Substitutions in an antibody Fv against a bacterial DUF1854 protein

The binder covers a surface of a bacterial DUF1854 domain-containing protein formed mainly by short helices and loops, including the end of the chain.

Target sequence: MSFHLERDNFGRLVLIDAAGVRHVDVSPVQAFPLSEPGRHISILDAGGRELVSLDSLAGLDPRVRATLEAELAERMFVPEIVKIVNTPSEMEPSTWTVETDRGVVTFTVEGEDSIHLRDRGRVSIVDSHGIRYEIRDARKLDAHSRRVLEPYL

Starting Fv: VH: EVQLVQSGAEVKKPGESLKISCKGSGYDFSSGSIGWVRQMPGKGLEWMGVIFPSLGLTRYSPSFQGQVTISADKSISTAYLQWSSLKASDTAMYYCARRSEVRDGNRRRRAWDVWGKGTTVTVSS VL: QSVLTQPPSASGTPGQRVTISCSGSSSNIGNNYVYWYQQLPGTAPKLFIYRNNNRPSGVPDRFSGSKSGTSASLAISGLRSEDEADYYCAATINSPSDLVFGTGTKVTVL

Modelled complex:
């Protein structure tokens, strides 16, 4: 696999392919970030098209690997919830099953102190293990997800 | 200080329309929810429904679905309860309430703890 | 409309303990939090108990709540004349934001 990574003057991730073509603002993603971390990695262009597919990070140039590990860790820092699948109990603690931009997860919410309304409809949720999730705009969620959130808003 | 200020008493005839208001102050109105409660003369409290201004969501108790309209105007921090055609049986006290964080020392918990003083609606011929 | 059942009245002399029951079902009290409100004559309800047994700041500790199965109870120990009021239990039903109230109990201080 022959490609290089760098950052431009604006901090954007740039992929230089085997032909020397520069692809600006690329995004590494993992198919299974929770169950198979460090495996099944894609590097997408700005339009979401796959430029590179990797089975794992093993065997990459050390600088490329370090760059990808840092970028993947940053993107895993705050998963985005796009839908709440179940109807969590009002009584605490409660179990939440959600769809995120990184897959479906199930976690425990200890109480109302773990759910915070931010500006412009953003909501942050911290699970019982301290993992943080964000809803970008609760107002744009499906009706069921909005109904689940309403007691916390 | 968080407050809900309700519009003044109303005396109406059957068939007239009416819109009463509940203005919130001392908090971000778009956060949280406003509920409406009816209390008929000499009777208990009845939950009518709720509006969530931040979500654009309104829900009604089954007994009140189709009987009233709950709405809000976020630009003036005001929730409304509205009838298109009043009946004598609509004679009651109407409270609005806010679900907010109740102070209990160590924990922040939400409950319907802030209430307006109520709006008396009298419907008689 | 679903309601929670309370005795219509309760009474005691100053210093006595008065209890008020609140009976519901699995769809409300059984699976959800219980709240209690005091309503003094001519005033809006005031929250006295939230989440089954917690008191907001400013509510005297002689007021206590409990929940067992599909029933809840409010106890007033050391009854005082200012406790003469109507008391309502409440719980969620079907949805966390849809409340149902009890039928109300008038407490009289003799």
């Amino acid at each position: 696999m022959s490609f290089h990574l760098e950052r431009d003057n604006f901090g954007r991730l740039v992929l230089i392919d085997a032909a020397g073509v520069r692809h600006v603002d690329v995004s590494p993603v993992q198919a299974f970030p929770l169950s198979e971390p460090g495996r099944h990695i894609s590097i997408l262009d700005a339009g979401g098209r796959e430029l590179v597919s990797l089975d794992s990070l093993a065997g990459l140039d050390p600088r490329v690997r370090a760059t990808l590990e840092a970028e993947l860790a940053e993107r895993m820092f705050v998963p985005e919830i796009v839908k709440i699948v179940n109807t969590p109990s009002e009584m605490e603690p409660s179990t939440w099953t959600v769809e995120t931009d990184r897959g479906v997860v199930t976690f425990t919410v200890e109480g109302e102190d773990s759910i915070h309304l931010r500006d412009r409809g953003r909501v942050s949720i911290v699970d019982s293990h301290g993992i943080r999730y964000e809803i970008r705009d609760a107002r744009k969620l499906d009706a069921h997800s909005r109904r689940v959130l309403e007691p916390y808003l | 200080e968080v407050q809900l200020v309700q519009s003044g008493a109303e005396v109406k005839k059957p068939g007239e329309s009416l819109k009463i208001s509940c203005k919130g102050s001392g908090y971000d109105f778009s956060s949280g929810s406003i509920g409406w409660v009816r209390q008929m003369p000499g009777k208990g409290l009845e939950w009518m429904g709720v509006i969530f201004p931040s979500l654009g969501l309104t829900r009604y108790s089954p007994s009140f679905q189709g009987q009233v309209t709950i709405s809000a105007d976020k630009s003036i921090s005001t929730a409304y309860l509205q009838w298109s055609s009043l009946k004598a049986s609509d004679t009651a006290m109407y409270y609005c309430a806010r679900r907010s964080e109740v102070r209990d020392g160590n924990r922040r918990r939400r409950a319907w703890d802030v209430w307006g003083k109520g709006t008396t609606v009298t419907v008689s011929s | 409309q679903s309601v929670l059942t309370q005795p219509p009245s309760a009474s005691g002399t100053p210093g006595q303990r008065v209890t008020i029951s609140c009976s519901g079902s699995s769809s409300n009290i059984g699976n959800n939090y219980v709240y209690w409100y005091q309503q003094l004559p001519g005033t809006a309800p005031k929250l006295f108990i939230y989440r089954n047994n917690n008191r907001p700041s400013g509510v005297p500790d002689r007021f206590s709540g409990s929940k067992s199965g599909t029933s809840a109870s409010l106890a007033i120990s050391g009854l005082r004349s200012e406790d003469e009021a109507d008391y309502y239990c409440a719980a969620t039903i079907n949805s966390p934001s849809d409340l149902v109230f009890g039928t109300g109990t008038k407490v009289t201080v003799l």

H: and L: mark the binder's heavy and light chains, and unprefixed residues belong to the target. Numbering is sequential along each chain. All structures and binding effects here are computed estimates that await experimental confirmation. Each candidate is compared with the parent sequence, the best design so far.

1. H:R107 in CDR-H3 forms salt bridges with E92 and D113, and H:R109 pairs with E92. Do H:R107G and H:R109H together raise affinity? No, predicted affinity falls. No reliable pose emerges, but removing positive charge beside these acidic residues is a plausible cause.

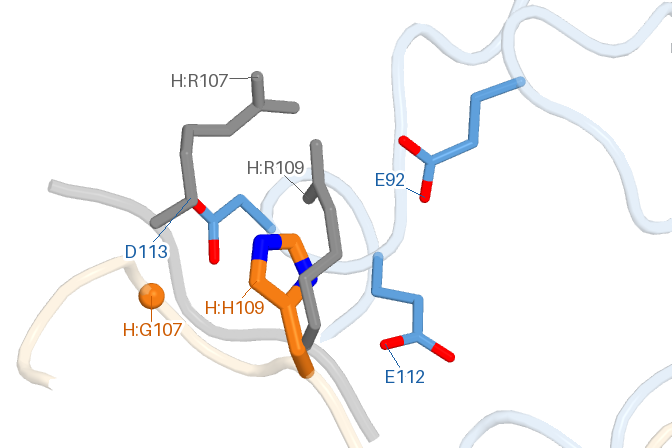
H:R107G and H:R109H are shown near E92, E112 and D113, with old side chains gray, new ones orange and target residues blue. In every panel, a dashed line is a polar contact in that particular model; the description keeps to bonds found in a majority of the models.

2. H:W112 in CDR-H3 has no lasting contact with the target. Where does H:W112M stand relative to the parent sequence? Behind it in predicted binding. The candidate's placement is uncertain, and contacts do not explain the loss. The tryptophan may support the antibody's own loop.

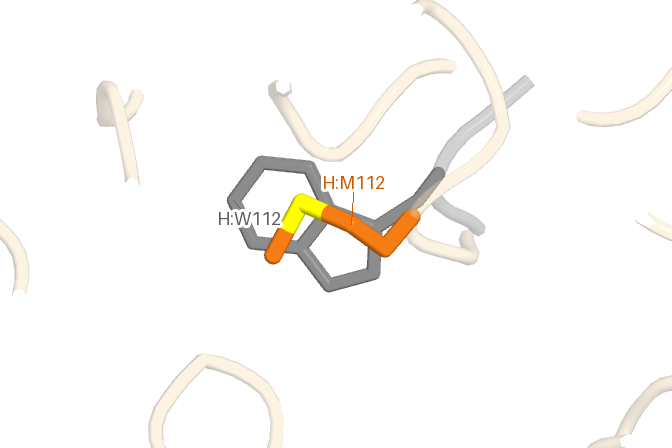
H:W112M is shown, with no target residue close enough to draw.

3. L:N32 in CDR-L1 grazes E90 and M91, while L:I93 in CDR-L3 has no regular target partner. Is it true that L:N32G with L:I93L strengthens binding? False; modelled binding weakens. The new contacts are unclear, though either substitution might disturb the shape of its loop.

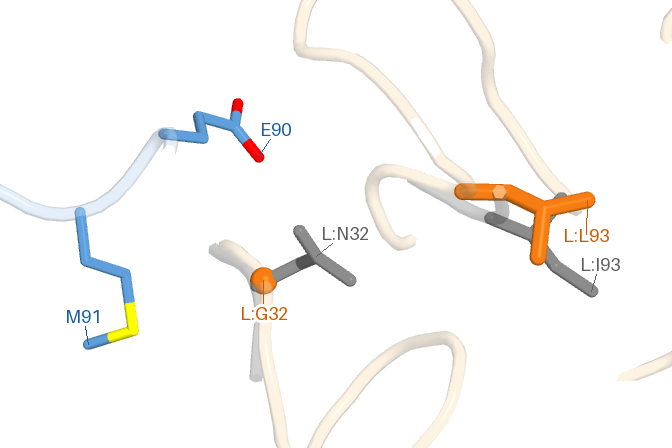
L:N32G and L:I93L are laid onto the parent's pose, with E90 and M91 drawn.

4. H:R107 pairs with E92 and D113, and H:R108 brushes E112 and D113. What is the outcome of H:R107G with H:R108S? A predicted reduction in binding, with no dependable pose. Both candidates carrying H:R107G lose ground, suggesting a cost from lost charge or added flexibility, although neither isolates that substitution.

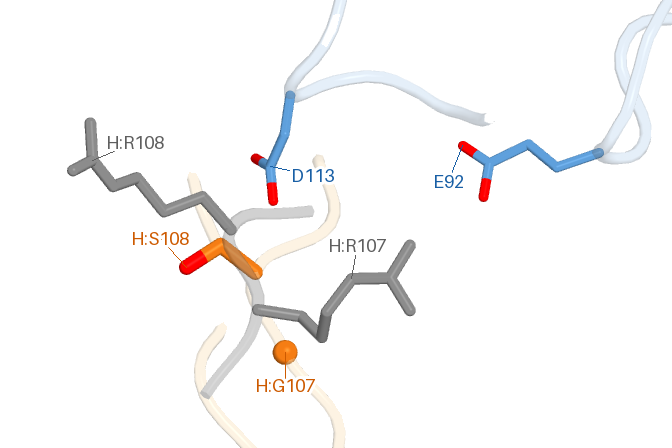
H:R107G and H:R108S are shown with E92 and D113.

5. H:S54 in CDR-H2 lightly touches R139. L:Y33 in CDR-L1 rests against E90 and M91 and hydrogen-bonds to the E92 backbone. Does H:S54Y with L:Y33H gain affinity? No, computed affinity drops, and the pose is unresolved. Histidine may lack the reach of L:Y33, or the added heavy-chain tyrosine may crowd its surroundings.

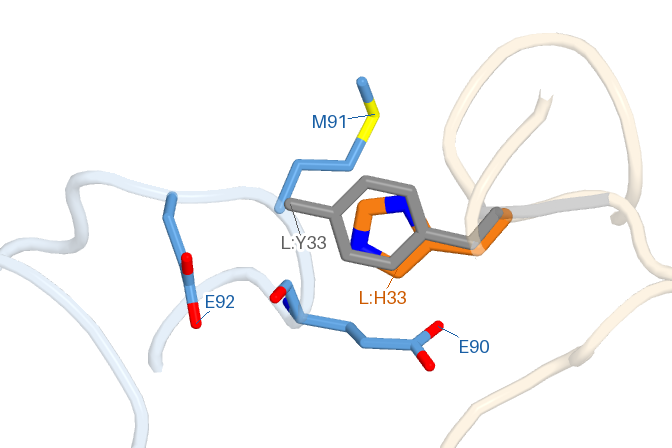
L:Y33H is laid onto the parent's pose beside E90, M91 and E92.

6. L:T92 in CDR-L3 lies against E90 and hydrogen-bonds to it. Where does L:T92S stand against the parent sequence? Ahead in predicted binding, so it is carried forward. Serine keeps the hydrogen bond without the packing, and H:F52 gains contact with L153. Dropping threonine's methyl group may let the interface settle more closely.

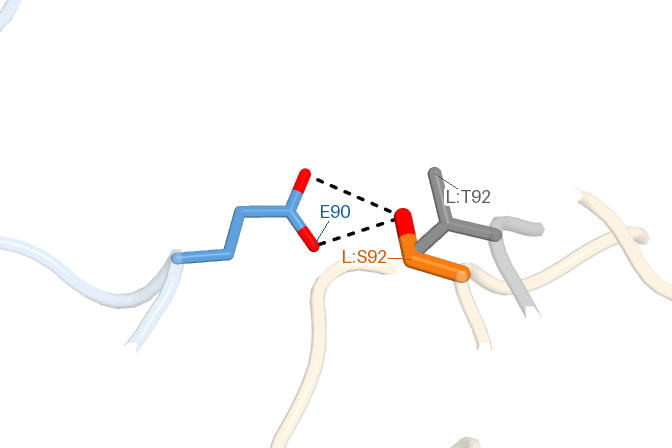
L:T92S is shown beside E90.

7. H:S33 in CDR-H1 only skims E150, and H:V50 in CDR-H2 makes no consistent target contact. Is it true that H:S33R with H:V50A strengthens binding? False; predicted binding is far weaker. The arginine does lie against E150, forming a salt bridge and a hydrogen bond to its backbone, so the contacts do not explain the loss. Burying a large charged group may be costly, or alanine may leave the antibody poorly packed.

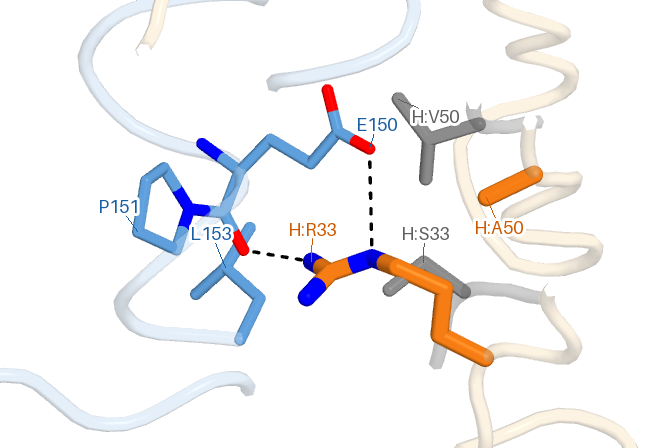
H:S33R and H:V50A are shown with E150, P151 and L153.

8. H:R110 in CDR-H3 presses against E112 and Y152, bonds through its backbone to E112, and hydrogen-bonds to the backbones of P151, Y152 and L153. L:Y33 engages E90, M91 and E92. What comes of H:R110K with L:Y33N? A large reduction in computed binding, with no trustworthy pose. Lysine keeps the charge but lacks arginine's broad hydrogen-bonding group, and asparagine has no ring to cover M91. Either could be responsible.

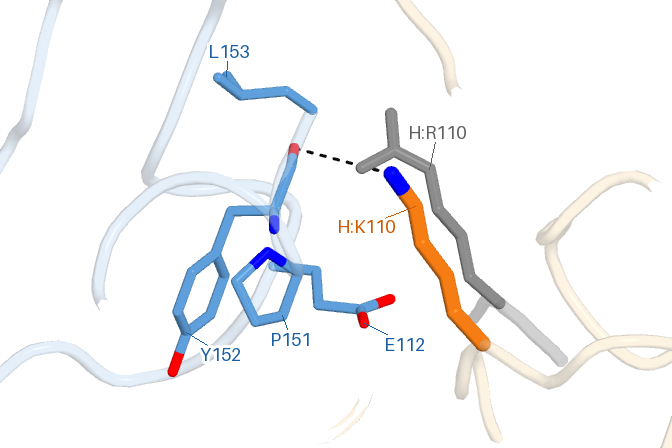
H:R110K is shown with E112, P151, Y152 and L153.

9. L:I93 has no stable contact with the target. Is L:I93L alone a gain-of-affinity substitution? No, it lowers predicted affinity. Leucine finds no target partner either, while H:F52 loses its contact with L153 and H:L57 its contact with R147. The altered branching may shift how the two chains sit on the target.

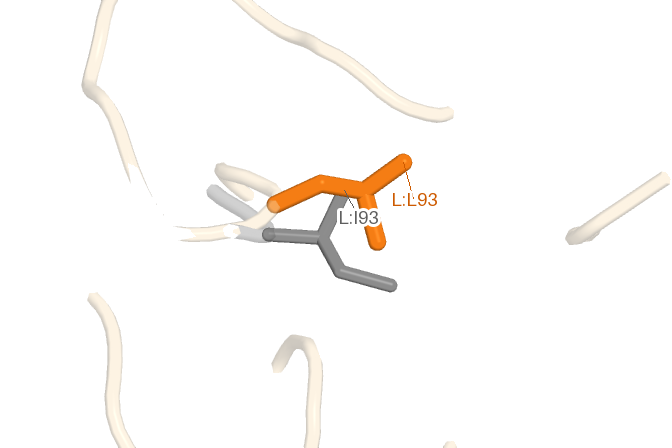
L:I93L is shown, with no target residue near enough to draw.

10. L:N31 in CDR-L1 makes glancing contact with S89 and M91. Where does L:N31G stand? About level in predicted binding, and the parent sequence is retained. Glycine keeps the same faint contacts, suggesting that the asparagine side chain adds little here.

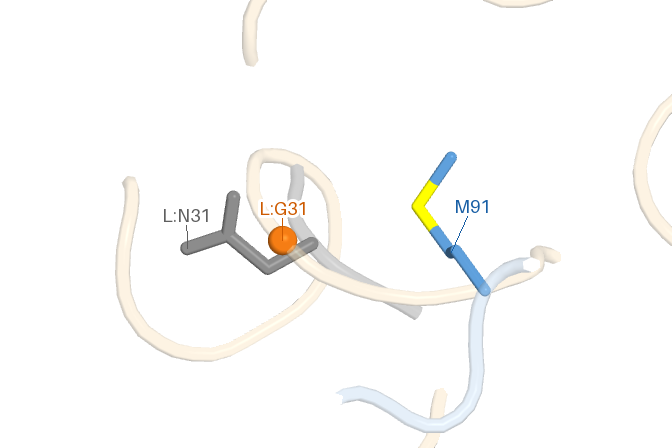
L:N31G is shown beside M91.

11. H:L57 in CDR-H2 lies against R146, R147 and E150, while H:R110 engages E112 and the target's last residues. Is it true that H:L57Q with H:R110Y strengthens binding? False; modelled binding is much weaker, and the candidate cannot be placed reliably. Glutamine may pack less well along the helix, while tyrosine gives up a positive charge that probably suits E112 and the nearby backbone oxygens.

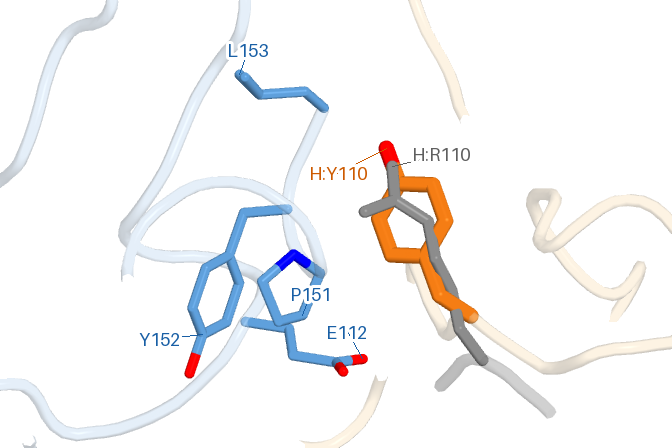
H:R110Y is shown with E112, P151, Y152 and L153.

12. H:R59 in CDR-H2 forms a salt bridge with E150 but also sits against the like-charged R147. H:E101 in CDR-H3 has no persistent target contact. What is the outcome of H:R59Y with H:E101V? A predicted improvement, and both are kept. Tyrosine rests on R147 without the bridge to E150. The L:Y33 backbone gains a hydrogen bond to E90, while H:L55 and H:L57 lose their packing against R146 and R147, respectively. Relieving repulsion at R147 may help, as may removing a negative charge from a loop facing acidic residues.

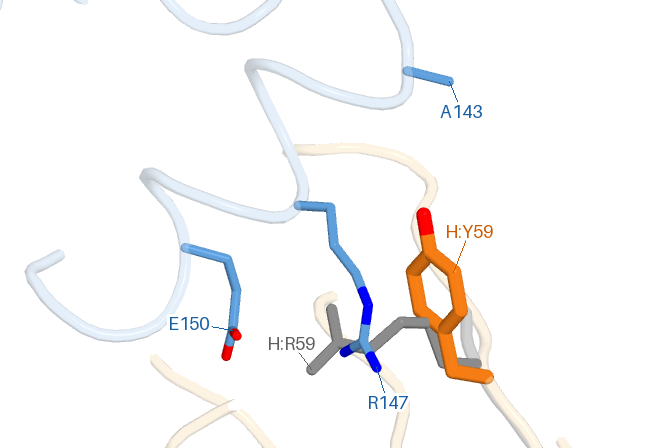
H:R59Y is shown with A143, R147 and E150.

13. H:R110 now holds E112 through packing, a salt bridge and a backbone hydrogen bond, and also bonds to the Y152 backbone. Is H:R110S a gain-of-affinity substitution? No, expected affinity declines. Serine hydrogen-bonds to E112 through both backbone and side chain, but the salt bridge and Y152 bond disappear, as does a bridge from H:R108 to D113. Arginine's reach and charge both seem useful.

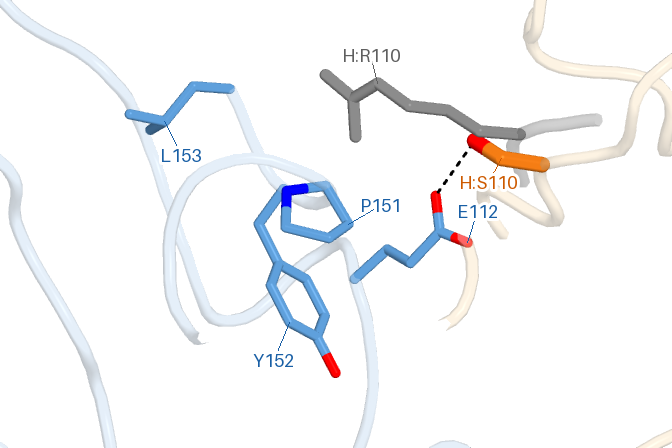
H:R110S is shown with E112, P151, Y152 and L153.

14. In the current parent sequence, H:R109 only brushes E112, and L:I93 still lacks a regular target partner. Where does H:R109K with L:I93L stand? Ahead in predicted binding, so both are carried forward. Lysine forms a salt bridge with E92, while leucine remains unengaged. The bridge is a plausible reason, since L:I93L alone fares worse in an earlier parent, but the lysine is not tested by itself.

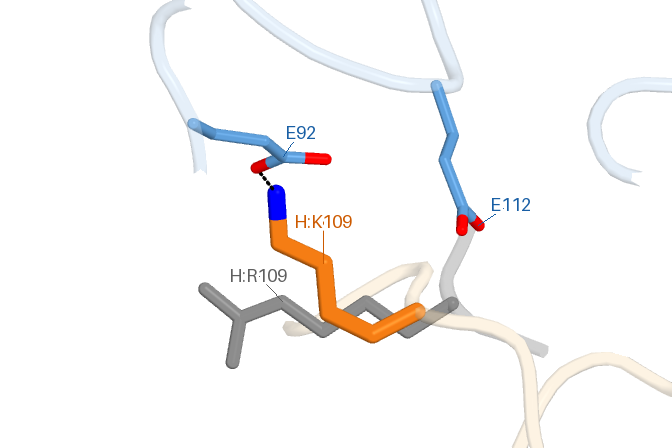
H:R109K is shown with E92 and E112.

15. H:Y59 rests on R147, and H:K109 pairs with E92. Is it true that restoring the arginines, through H:Y59R and H:K109R, strengthens binding? False; computed binding weakens. H:R59 regains its bridge to E150, but H:R109 leaves E92 and merely grazes E112, and the H:G56 backbone loses a hydrogen bond to R146. The recovered bridge apparently does not offset these losses, though the blame cannot be divided between the substitutions.

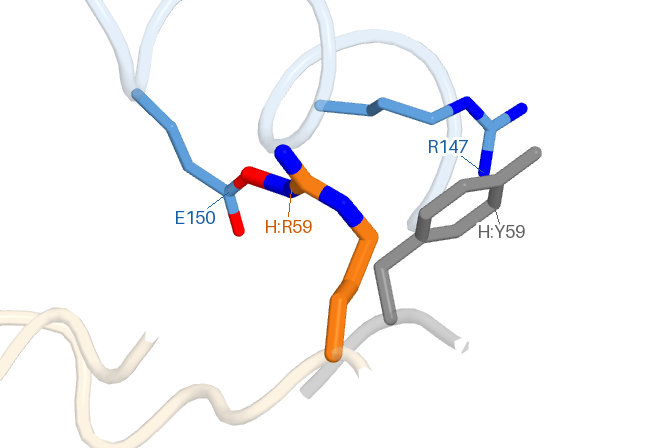
H:Y59R is shown with R147 and E150.

The best design overall is candidate 14, carrying H:R59Y, H:E101V, H:R109K, L:T92S and L:I93L. Its predicted binding is far better than that of the starting Fv, and its interface is modelled with moderate confidence.

Final Fv: VH: EVQLVQSGAEVKKPGESLKISCKGSGYDFSSGSIGWVRQMPGKGLEWMGVIFPSLGLTYYSPSFQGQVTISADKSISTAYLQWSSLKASDTAMYYCARRSVVRDGNRRKRAWDVWGKGTTVTVSS VL: QSVLTQPPSASGTPGQRVTISCSGSSSNIGNNYVYWYQQLPGTAPKLFIYRNNNRPSGVPDRFSGSKSGTSASLAISGLRSEDEADYYCAASLNSPSDLVFGTGTKVTVL

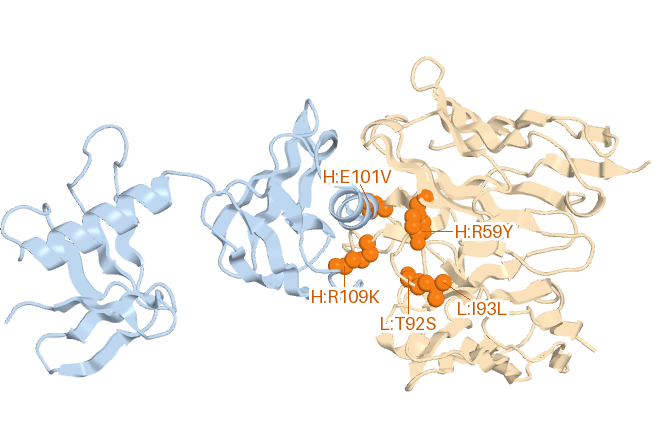
The whole final complex is shown with the target pale blue, the binder pale orange and side chains that differ from the start as orange spheres.

What does this target want from a binder? At the acidic patch around E92 and E112, the predictions favor positive side chains, supplied by H:R99, H:K109, H:R110 and L:R51. Along E90 and M91, they favor the ring of L:Y33 and a small hydroxyl side chain at L:S92. Toward the target's C-terminus, the preferred model uses hydrophobic packing from H:F52, H:L55 and H:L57, neutral H:Y59 against R147, and hydrogen bonds from the small H:S33 and L:S97 to E150.

The predictions disfavor shortening H:R110 to serine and replacing H:W112 with methionine, even though the tryptophan makes no lasting target contact. Less directly, paired substitutions argue against stripping positive charge from CDR-H3, shrinking L:Y33, or placing arginine at heavy positions 33 or 59, even where it offers a salt bridge to E150.